The target is a tetratricopeptide repeat protein from Akkermansia sp. NBRC 115031.

Target sequence: RAATLGDPEAQFEIANTFQSIGDRKSAVTWLMKAAEQGFTRAQVNLGYCYETGDGVAKDLDKSAEWYNKAANLGNGEAKYLLDKLKERQR

Starting nanobody, numbered sequentially along the chain: EVQLVESGGGLVQPGGSLRLSCVGSGRNVRLGASGWYRQAPGQEPEFLARIEVDDSTYYADSVKGRFTISRDLAKSTVYLQMDYLKPEDTAVYYCNAIILPGNYMAWGQGTQVTVSS

Computed backbone of the complex, before any changes:
Amino acid sequence: RAATLGDPEAQFEIANTFQSIGDRKSAVTWLMKAAEQGFTRAQVNLGYCYETGDGVAKDLDKSAEWYNKAANLGNGEAKYLLDKLKERQR
Amino acid sequence: EVQLVESGGGLVQPGGSLRLSCVGSGRNVRLGASGWYRQAPGQEPEFLARIEVDDSTYYADSVKGRFTISRDLAKSTVYLQMDYLKPEDTAVYYCNAIILPGNYMAWGQGTQVTVSS
Repeated sequence: RAATLGDPEAQFEIANTFQSIGDRKSAVTWLMKAAEQGFTRAQVNLGYCYETGDGVAKDLDKSAEWYNKAANLGNGEAKYLLDKLKERQR
Repeated sequence: EVQLVESGGGLVQPGGSLRLSCVGSGRNVRLGASGWYRQAPGQEPEFLARIEVDDSTYYADSVKGRFTISRDLAKSTVYLQMDYLKPEDTAVYYCNAIILPGNYMAWGQGTQVTVSS
């Protein structure tokens, strides 16, 4: 149980549970925990939360930072999303 | 709550093909931009493919030419056609999608693909 809370995949699933019940702020808290451990799916979701203002204030700079971290770990979806975000900056 | 459910995994010989499906479960669910990932034991998740609402696609170099992402809007389903499979393709395969309405990213639970003689 305590080991489950330190596992980035478990943290990601906890975040998904909070998202499903509408607690977007708690979802972001748990996404952050998994993302900080390099779990790229959490990094992508967290970037999307900042891009859309879901559970956190909209912040395109933070969105780009999280997408870039996932892209640097080889996540091609994050690179694509980062490139699209750059296009929005005019 | 909407869940994405993957299916179509299994055991296949090298050189074989599988078609994975990812279905959005729920009333009036529509899938926006969607993608596929995989994770082998002891490795980081690997992004494979993405399909946009306008059907434009993007593929990781490791699977380009062998894997094809597609979707069926009427069935709220995203597919991954995997051809000429190799033992290195052995992994748990996950889908993700933007869920409409609500405009949020959801992930599936995974389906096992094993490529072995």

All structures and binding outcomes here come from computation, not measurement.

The first variant is p.Glu52Lys/p.Tyr58Arg/p.Ile98Leu/p.Asn103Asp. In the binder's CDR2, Glu52 hydrogen-bonds to and packs against target Tyr80, while Tyr58 grazes target Gly76. In CDR3, Ile98 packs against target Tyr48 and Asn103 hydrogen-bonds to it. With these substitutions, the binder is predicted to bind worse. It has no reliable pose, and no single substitution can be blamed.

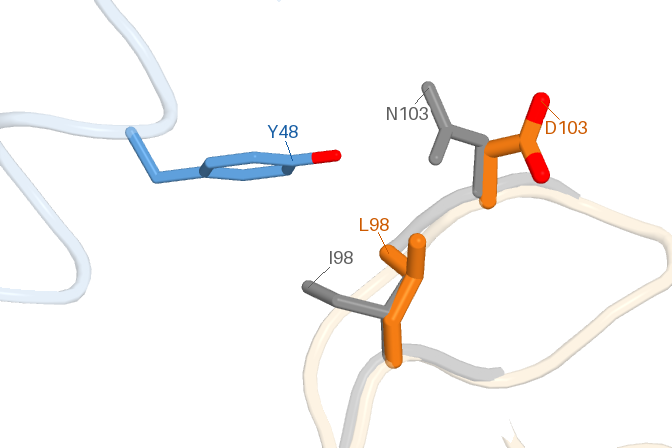
Binder p.Asn103Asp and p.Ile98Leu near target Tyr48, overlaid on the parent pose, with old side chains gray, new ones orange and target residues blue. These views use one predicted model apiece and draw its polar contacts as dashes; the text counts only contacts that most of the models share.

The substitution p.Asn96Ala removes a CDR3 amide that hydrogen-bonds to target Glu77. Predicted binding deteriorates. The model finds no dependable pose, which suggests that a polar side chain is useful here in this parent sequence.

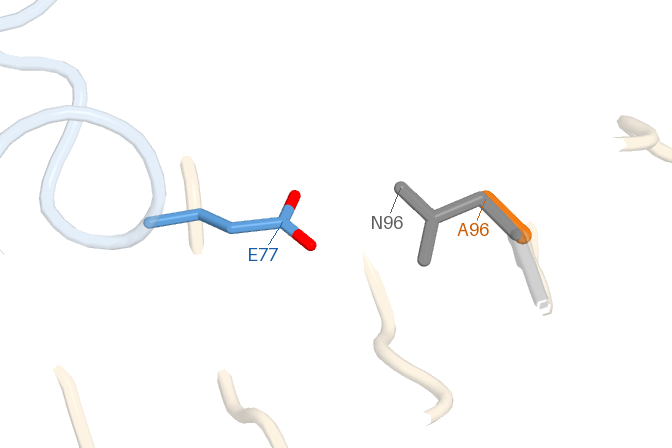
Binder p.Asn96Ala near target Glu77, overlaid on the parent pose.

With p.Tyr104Leu, CDR3 gives up a ring that rests on target Gln19. Computed affinity worsens, and the pose becomes uncertain. A short, branched leucine may not cover the surface that tyrosine reaches.

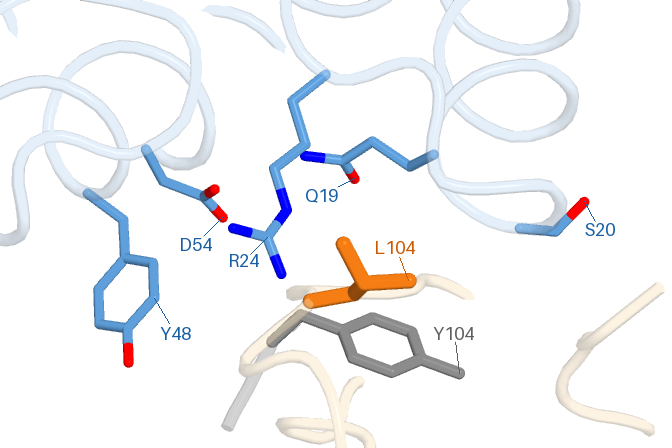
Binder p.Tyr104Leu with target Gln19, Ser20, Arg24, Tyr48 and Asp54.

Next, p.Asn96Asp turns the amide bonded to target Glu77 into a carboxylate. Relative to the parent sequence, modelled complex formation is about the same, and the substitution is not kept. Asp96 puts a like charge beside Glu77. Binder Tyr37 loses target Asn75 and binder Met105 loses target Val44, while binder Trp107 gains target Asn16. Since aspartate is tolerated and alanine is not, size and polarity may matter more than the hydrogen bond itself.

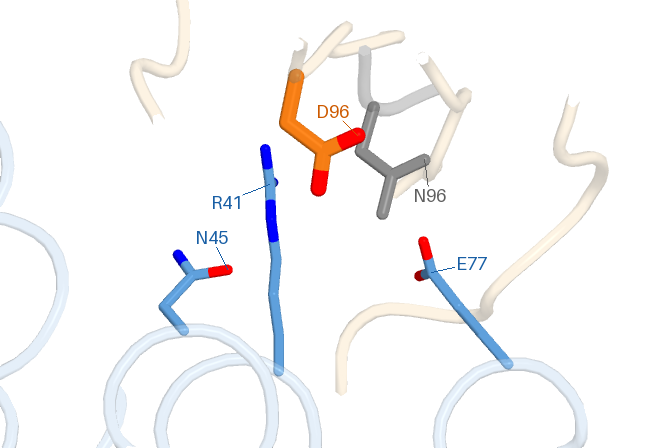
Binder p.Asn96Asp with target Arg41, Asn45 and Glu77.

In p.Glu52Trp, a large indole replaces the CDR2 glutamate that bonds to and leans on target Tyr80. This yields a binder expected to grip less firmly. No credible pose emerges, perhaps because the site cannot accommodate the bulk.

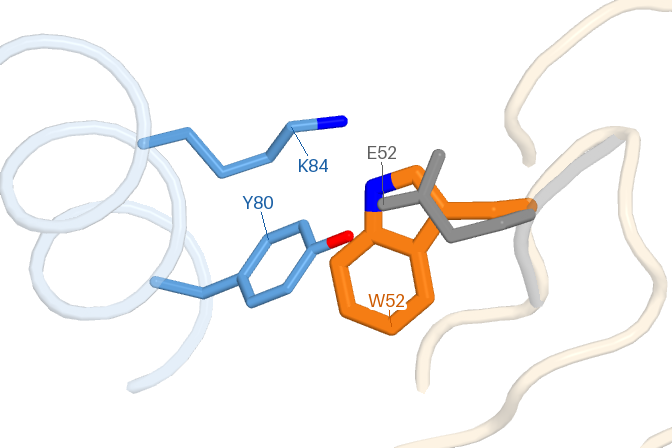
Binder p.Glu52Trp near target Tyr80 and Lys84, overlaid on the parent pose.

The substitution p.Ile98Tyr enlarges the CDR3 residue lying against target Tyr48. Following this change, the binder is predicted to bind less tightly. Its placement is uncertain, and a compact aliphatic group probably fits beside Tyr48 better than a second ring.

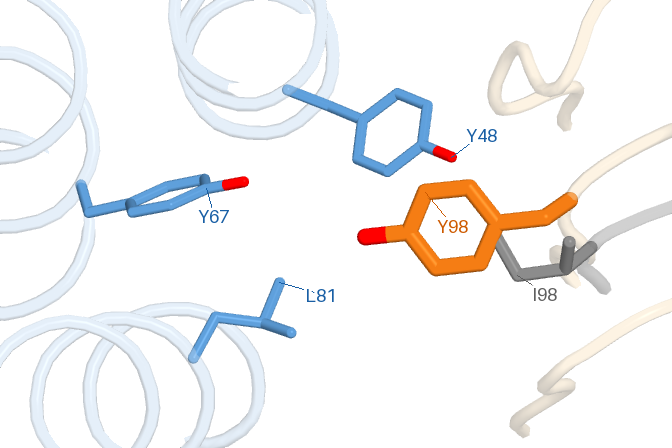
Binder p.Ile98Tyr with target Tyr48, Tyr67 and Leu81.

The variant p.Arg50Lys/p.Tyr58Asn/p.Asn103Ser/p.Tyr104Glu alters CDR2 Arg50, which forms a salt bridge with target Glu77 and packs against it and Tyr80. The other three residues touch target Gly76 (lightly), Tyr48 and Gln19, respectively. The model suggests that this binder binds worse. Lysine preserves the charge at position 50, but without a trustworthy pose the four effects cannot be separated.

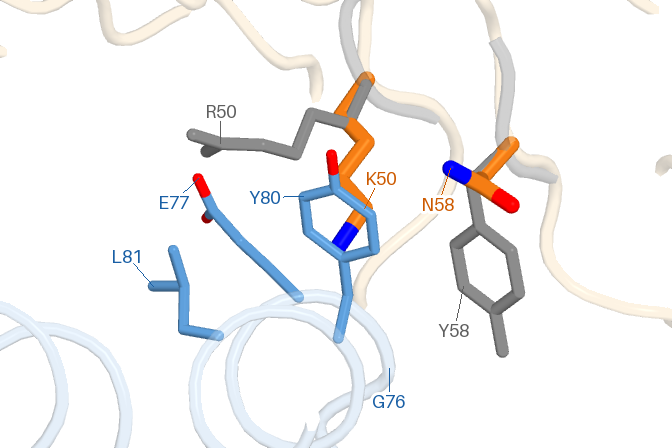
Binder p.Arg50Lys and p.Tyr58Asn near target Gly76, Glu77, Tyr80 and Leu81, overlaid on the parent pose.

In p.Tyr58Asn/p.Asn96Lys/p.Ile98Arg/p.Met105Tyr, the first three original residues touch target Gly76 (lightly), Glu77 and Tyr48, and CDR3 Met105 packs against target Val44 and Asn45. Computed binding declines, with no convincing pose. Three larger side chains may crowd CDR3, although none is tested alone.

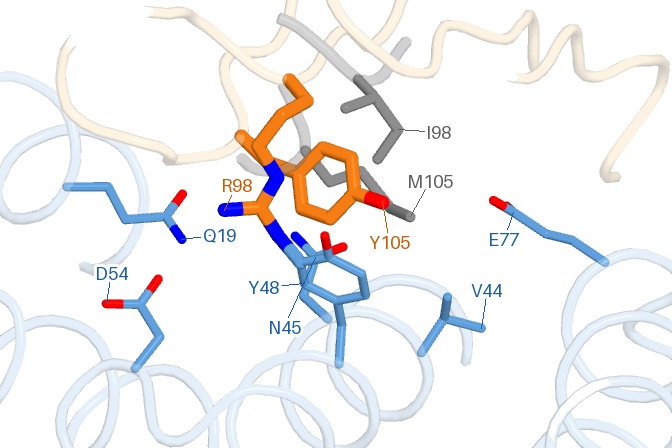
Binder p.Met105Tyr and p.Ile98Arg with target Gln19, Val44, Asn45, Tyr48, Asp54 and Glu77.

The substitution p.Glu52Asp shortens the acid contacting target Tyr80 by one methylene. Predicted affinity improves greatly, and this variant becomes the parent sequence. Asp52 keeps both the hydrogen bond and the packing, while binder Trp107 loses a hydrogen bond to target Asn45. These contacts do not explain the gain, though a shorter side chain may fit more easily.

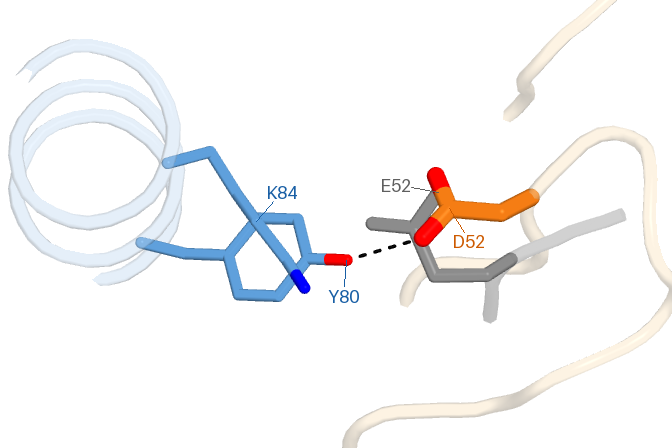
Binder p.Glu52Asp with target Tyr80 and Lys84.

The variant p.Ile98Val/p.Gly102Glu/p.Tyr104Met/p.Met105Arg remodels CDR3. In the current parent sequence, Ile98 packs against target Tyr48, Gly102 grazes target Arg24, and Tyr104 rests on target Gln19 and Arg24. Met105 lies against target Val44, Asn45 and Tyr48, with a backbone hydrogen bond to Gln19. Together the substitutions favor complex formation in the model, and all are carried forward.

Val98, Glu102 and Met104 retain their predecessors' contacts. Arg105 no longer packs on Val44, but adds a salt bridge to target Glu77 and both backbone and side-chain hydrogen bonds to Asn45. Elsewhere in the binder, Pro45 gains packing against target Phe39 and Arg41, Trp107 regains its bond to Asn45, and Asn96 loses its bond to Glu77. The new polar network is a plausible cause, but the credit belongs to the set.

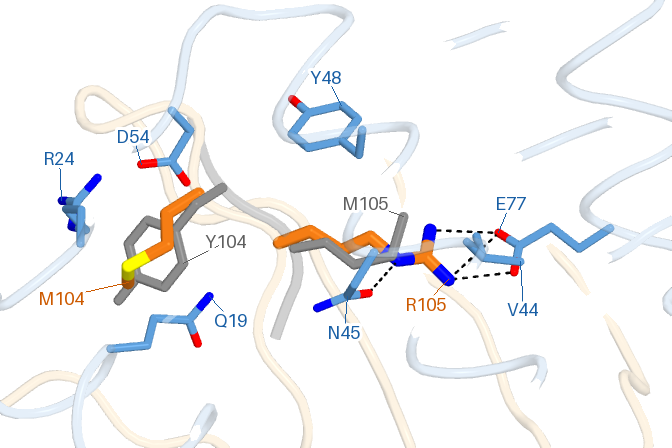
Binder p.Met105Arg and p.Tyr104Met with target Gln19, Arg24, Val44, Asn45, Tyr48, Asp54 and Glu77.

The substitution p.Tyr58Leu replaces a CDR2 ring that now packs against target Tyr80. The resulting binder is expected to grip more firmly and becomes the parent sequence. Leu58 touches the same residue, so the contacts leave the gain unexplained; a smaller nonpolar group may sit more comfortably against Tyr80.

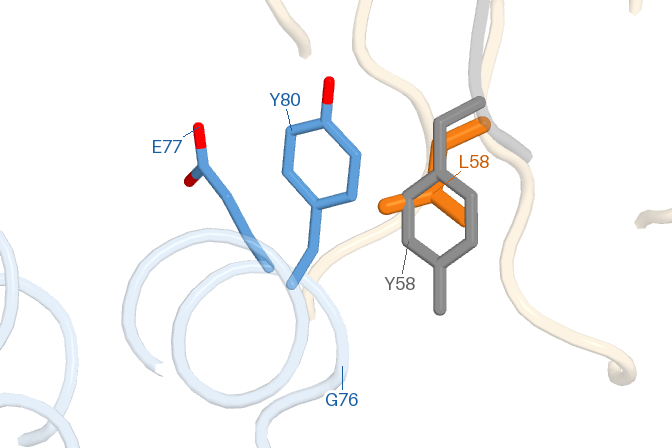
Binder p.Tyr58Leu with target Gly76, Glu77 and Tyr80.

With p.Ala106Gln, a longer, polar side chain replaces a CDR3 alanine that just brushes target Gln19. The binder is then predicted to bind far less tightly. Gln106 only brushes target Ser20, which hardly accounts for so large a loss. Possibly the loop needs a small residue here to hold its shape.

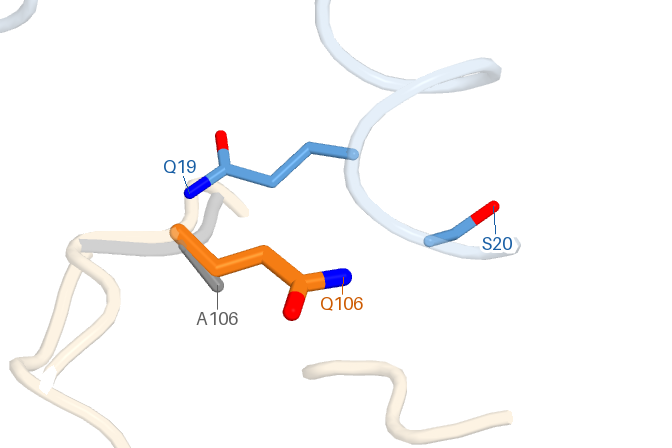
Binder p.Ala106Gln with target Gln19 and Ser20.

The variant p.Arg50Lys/p.Asn103Phe/p.Arg105Asn/p.Ala106Ser replaces both arginines that pair with target Glu77. Binder Asn103 now only skims target Tyr48, Thr52 and Asp54, and Ala106 skims Gln19. With these substitutions, the binder is modelled to bind much worse and has no reliable pose. Disturbing both salt bridges is a likely cause, though it is not isolated.

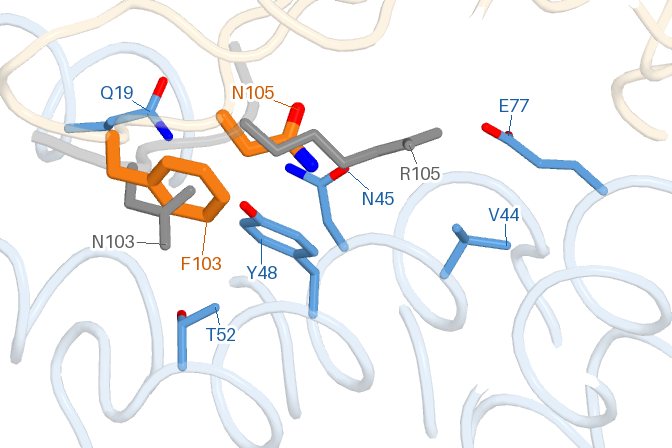
Binder p.Asn103Phe and p.Arg105Asn near target Gln19, Val44, Asn45, Tyr48, Thr52 and Glu77, overlaid on the parent pose.

In p.Arg50Ala/p.Asp52Asn/p.Asn103Glu/p.Ala106Gly, Arg50 is the binder residue contacting target Glu77 and Tyr80, Asp52 bonds to Tyr80, and the two CDR3 residues touch the target only lightly. Predicted binding deteriorates sharply, and the pose is unresolved. Alanine cannot supply the charge or reach of Arg50, but the other substitutions may contribute too.

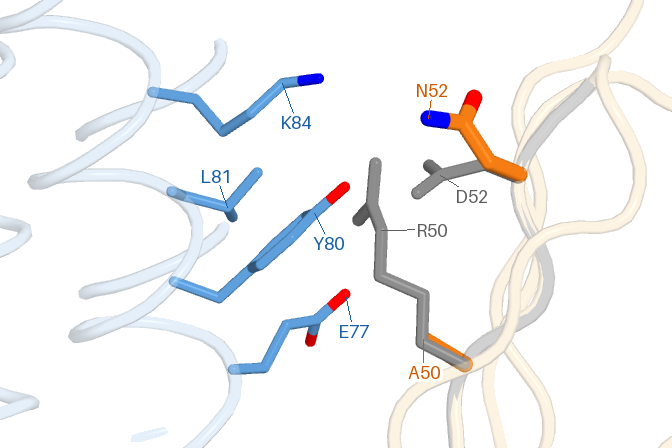
Binder p.Arg50Ala and p.Asp52Asn near target Glu77, Tyr80, Leu81 and Lys84, overlaid on the parent pose.

The substitution p.Arg105Asp reverses the charge of the CDR3 residue that links target Gln19, Asn45, Tyr48 and Glu77. Computed affinity worsens greatly, with no dependable pose. Aspartate is probably too short to preserve the packing, and it offers Glu77 a like charge in place of a salt bridge.

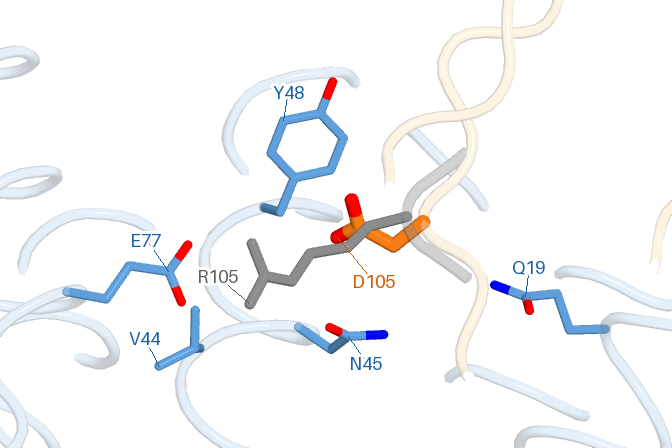
Binder p.Arg105Asp near target Gln19, Val44, Asn45, Tyr48 and Glu77, overlaid on the parent pose.

With p.Asp52Gly, CDR2 loses the side chain that bonds to and packs against target Tyr80. Modelled complex formation is essentially unaffected, and the parent sequence stays. Gly52 makes no consistent contact with the target. The earlier gain from aspartate therefore probably reflects the removal of glutamate's extra length more than any bond to Tyr80.

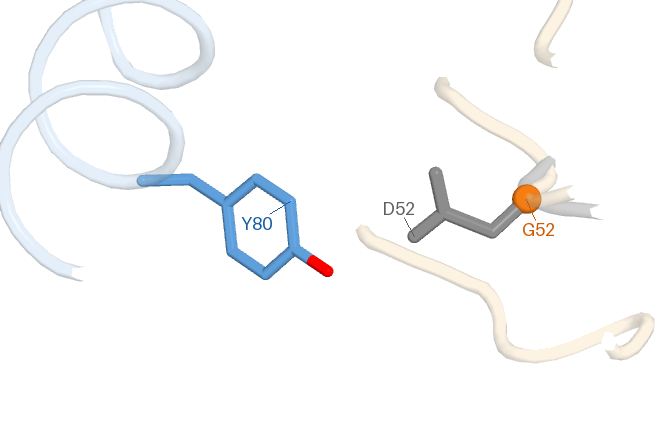
Binder p.Asp52Gly with target Tyr80.

The substitution p.Met104Gln puts an amide where CDR3 methionine lies across target Gln19 and Arg24. This yields a binder expected to grip far less firmly, with an uncertain pose. Tyrosine and methionine both serve here, whereas leucine and glutamine fare poorly, so the site seems to need both reach and a largely nonpolar surface.

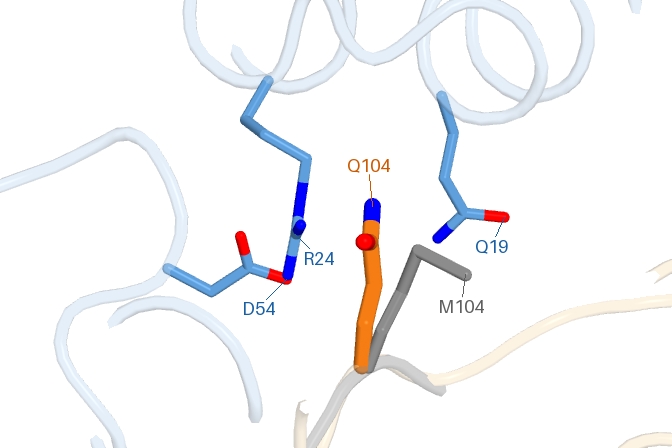
Binder p.Met104Gln with target Gln19, Arg24 and Asp54.

The best design overall carries p.Glu52Asp/p.Tyr58Leu/p.Ile98Val/p.Gly102Glu/p.Tyr104Met/p.Met105Arg. It has a confidently modelled interface and is predicted to bind far better than the starting nanobody.

Final sequence: EVQLVESGGGLVQPGGSLRLSCVGSGRNVRLGASGWYRQAPGQEPEFLARIDVDDSTLYADSVKGRFTISRDLAKSTVYLQMDYLKPEDTAVYYCNAVILPENMRAWGQGTQVTVSS

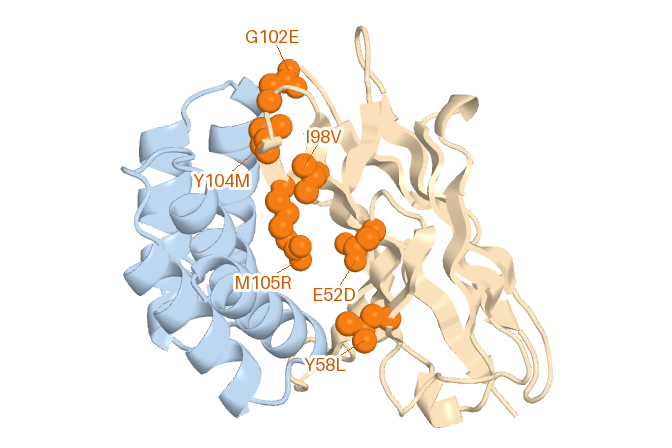
The whole final complex, with the target pale blue, the binder pale orange and side chains that differ from the start as orange spheres.

The predictions favor a binder that meets target Glu77 with arginines at positions 50 and 105, the latter also hydrogen-bonding to target Asn45 and lying against Tyr48. Near target Tyr80, they favor a small residue at binder position 52 and leucine over tyrosine at 58. In CDR3, they favor a compact aliphatic residue at 98 against target Tyr48, a long, largely nonpolar one at 104 across target Gln19 and Arg24, and alanine at 106.

The binder's framework carries the rest of the modelled interface, although it is never varied. Tyr37 and Phe47 cover the target's Asn75 to Glu77 stretch, while Pro45, Tyr94 and Trp107 gather around target Arg41, with Trp107 also reaching Phe12 and Asn45.

The predictions argue against bulky rings at binder positions 52 and 98, leucine or glutamine at 104, an acid at 105, glutamine at 106 and, at least in the starting sequence, alanine at 96.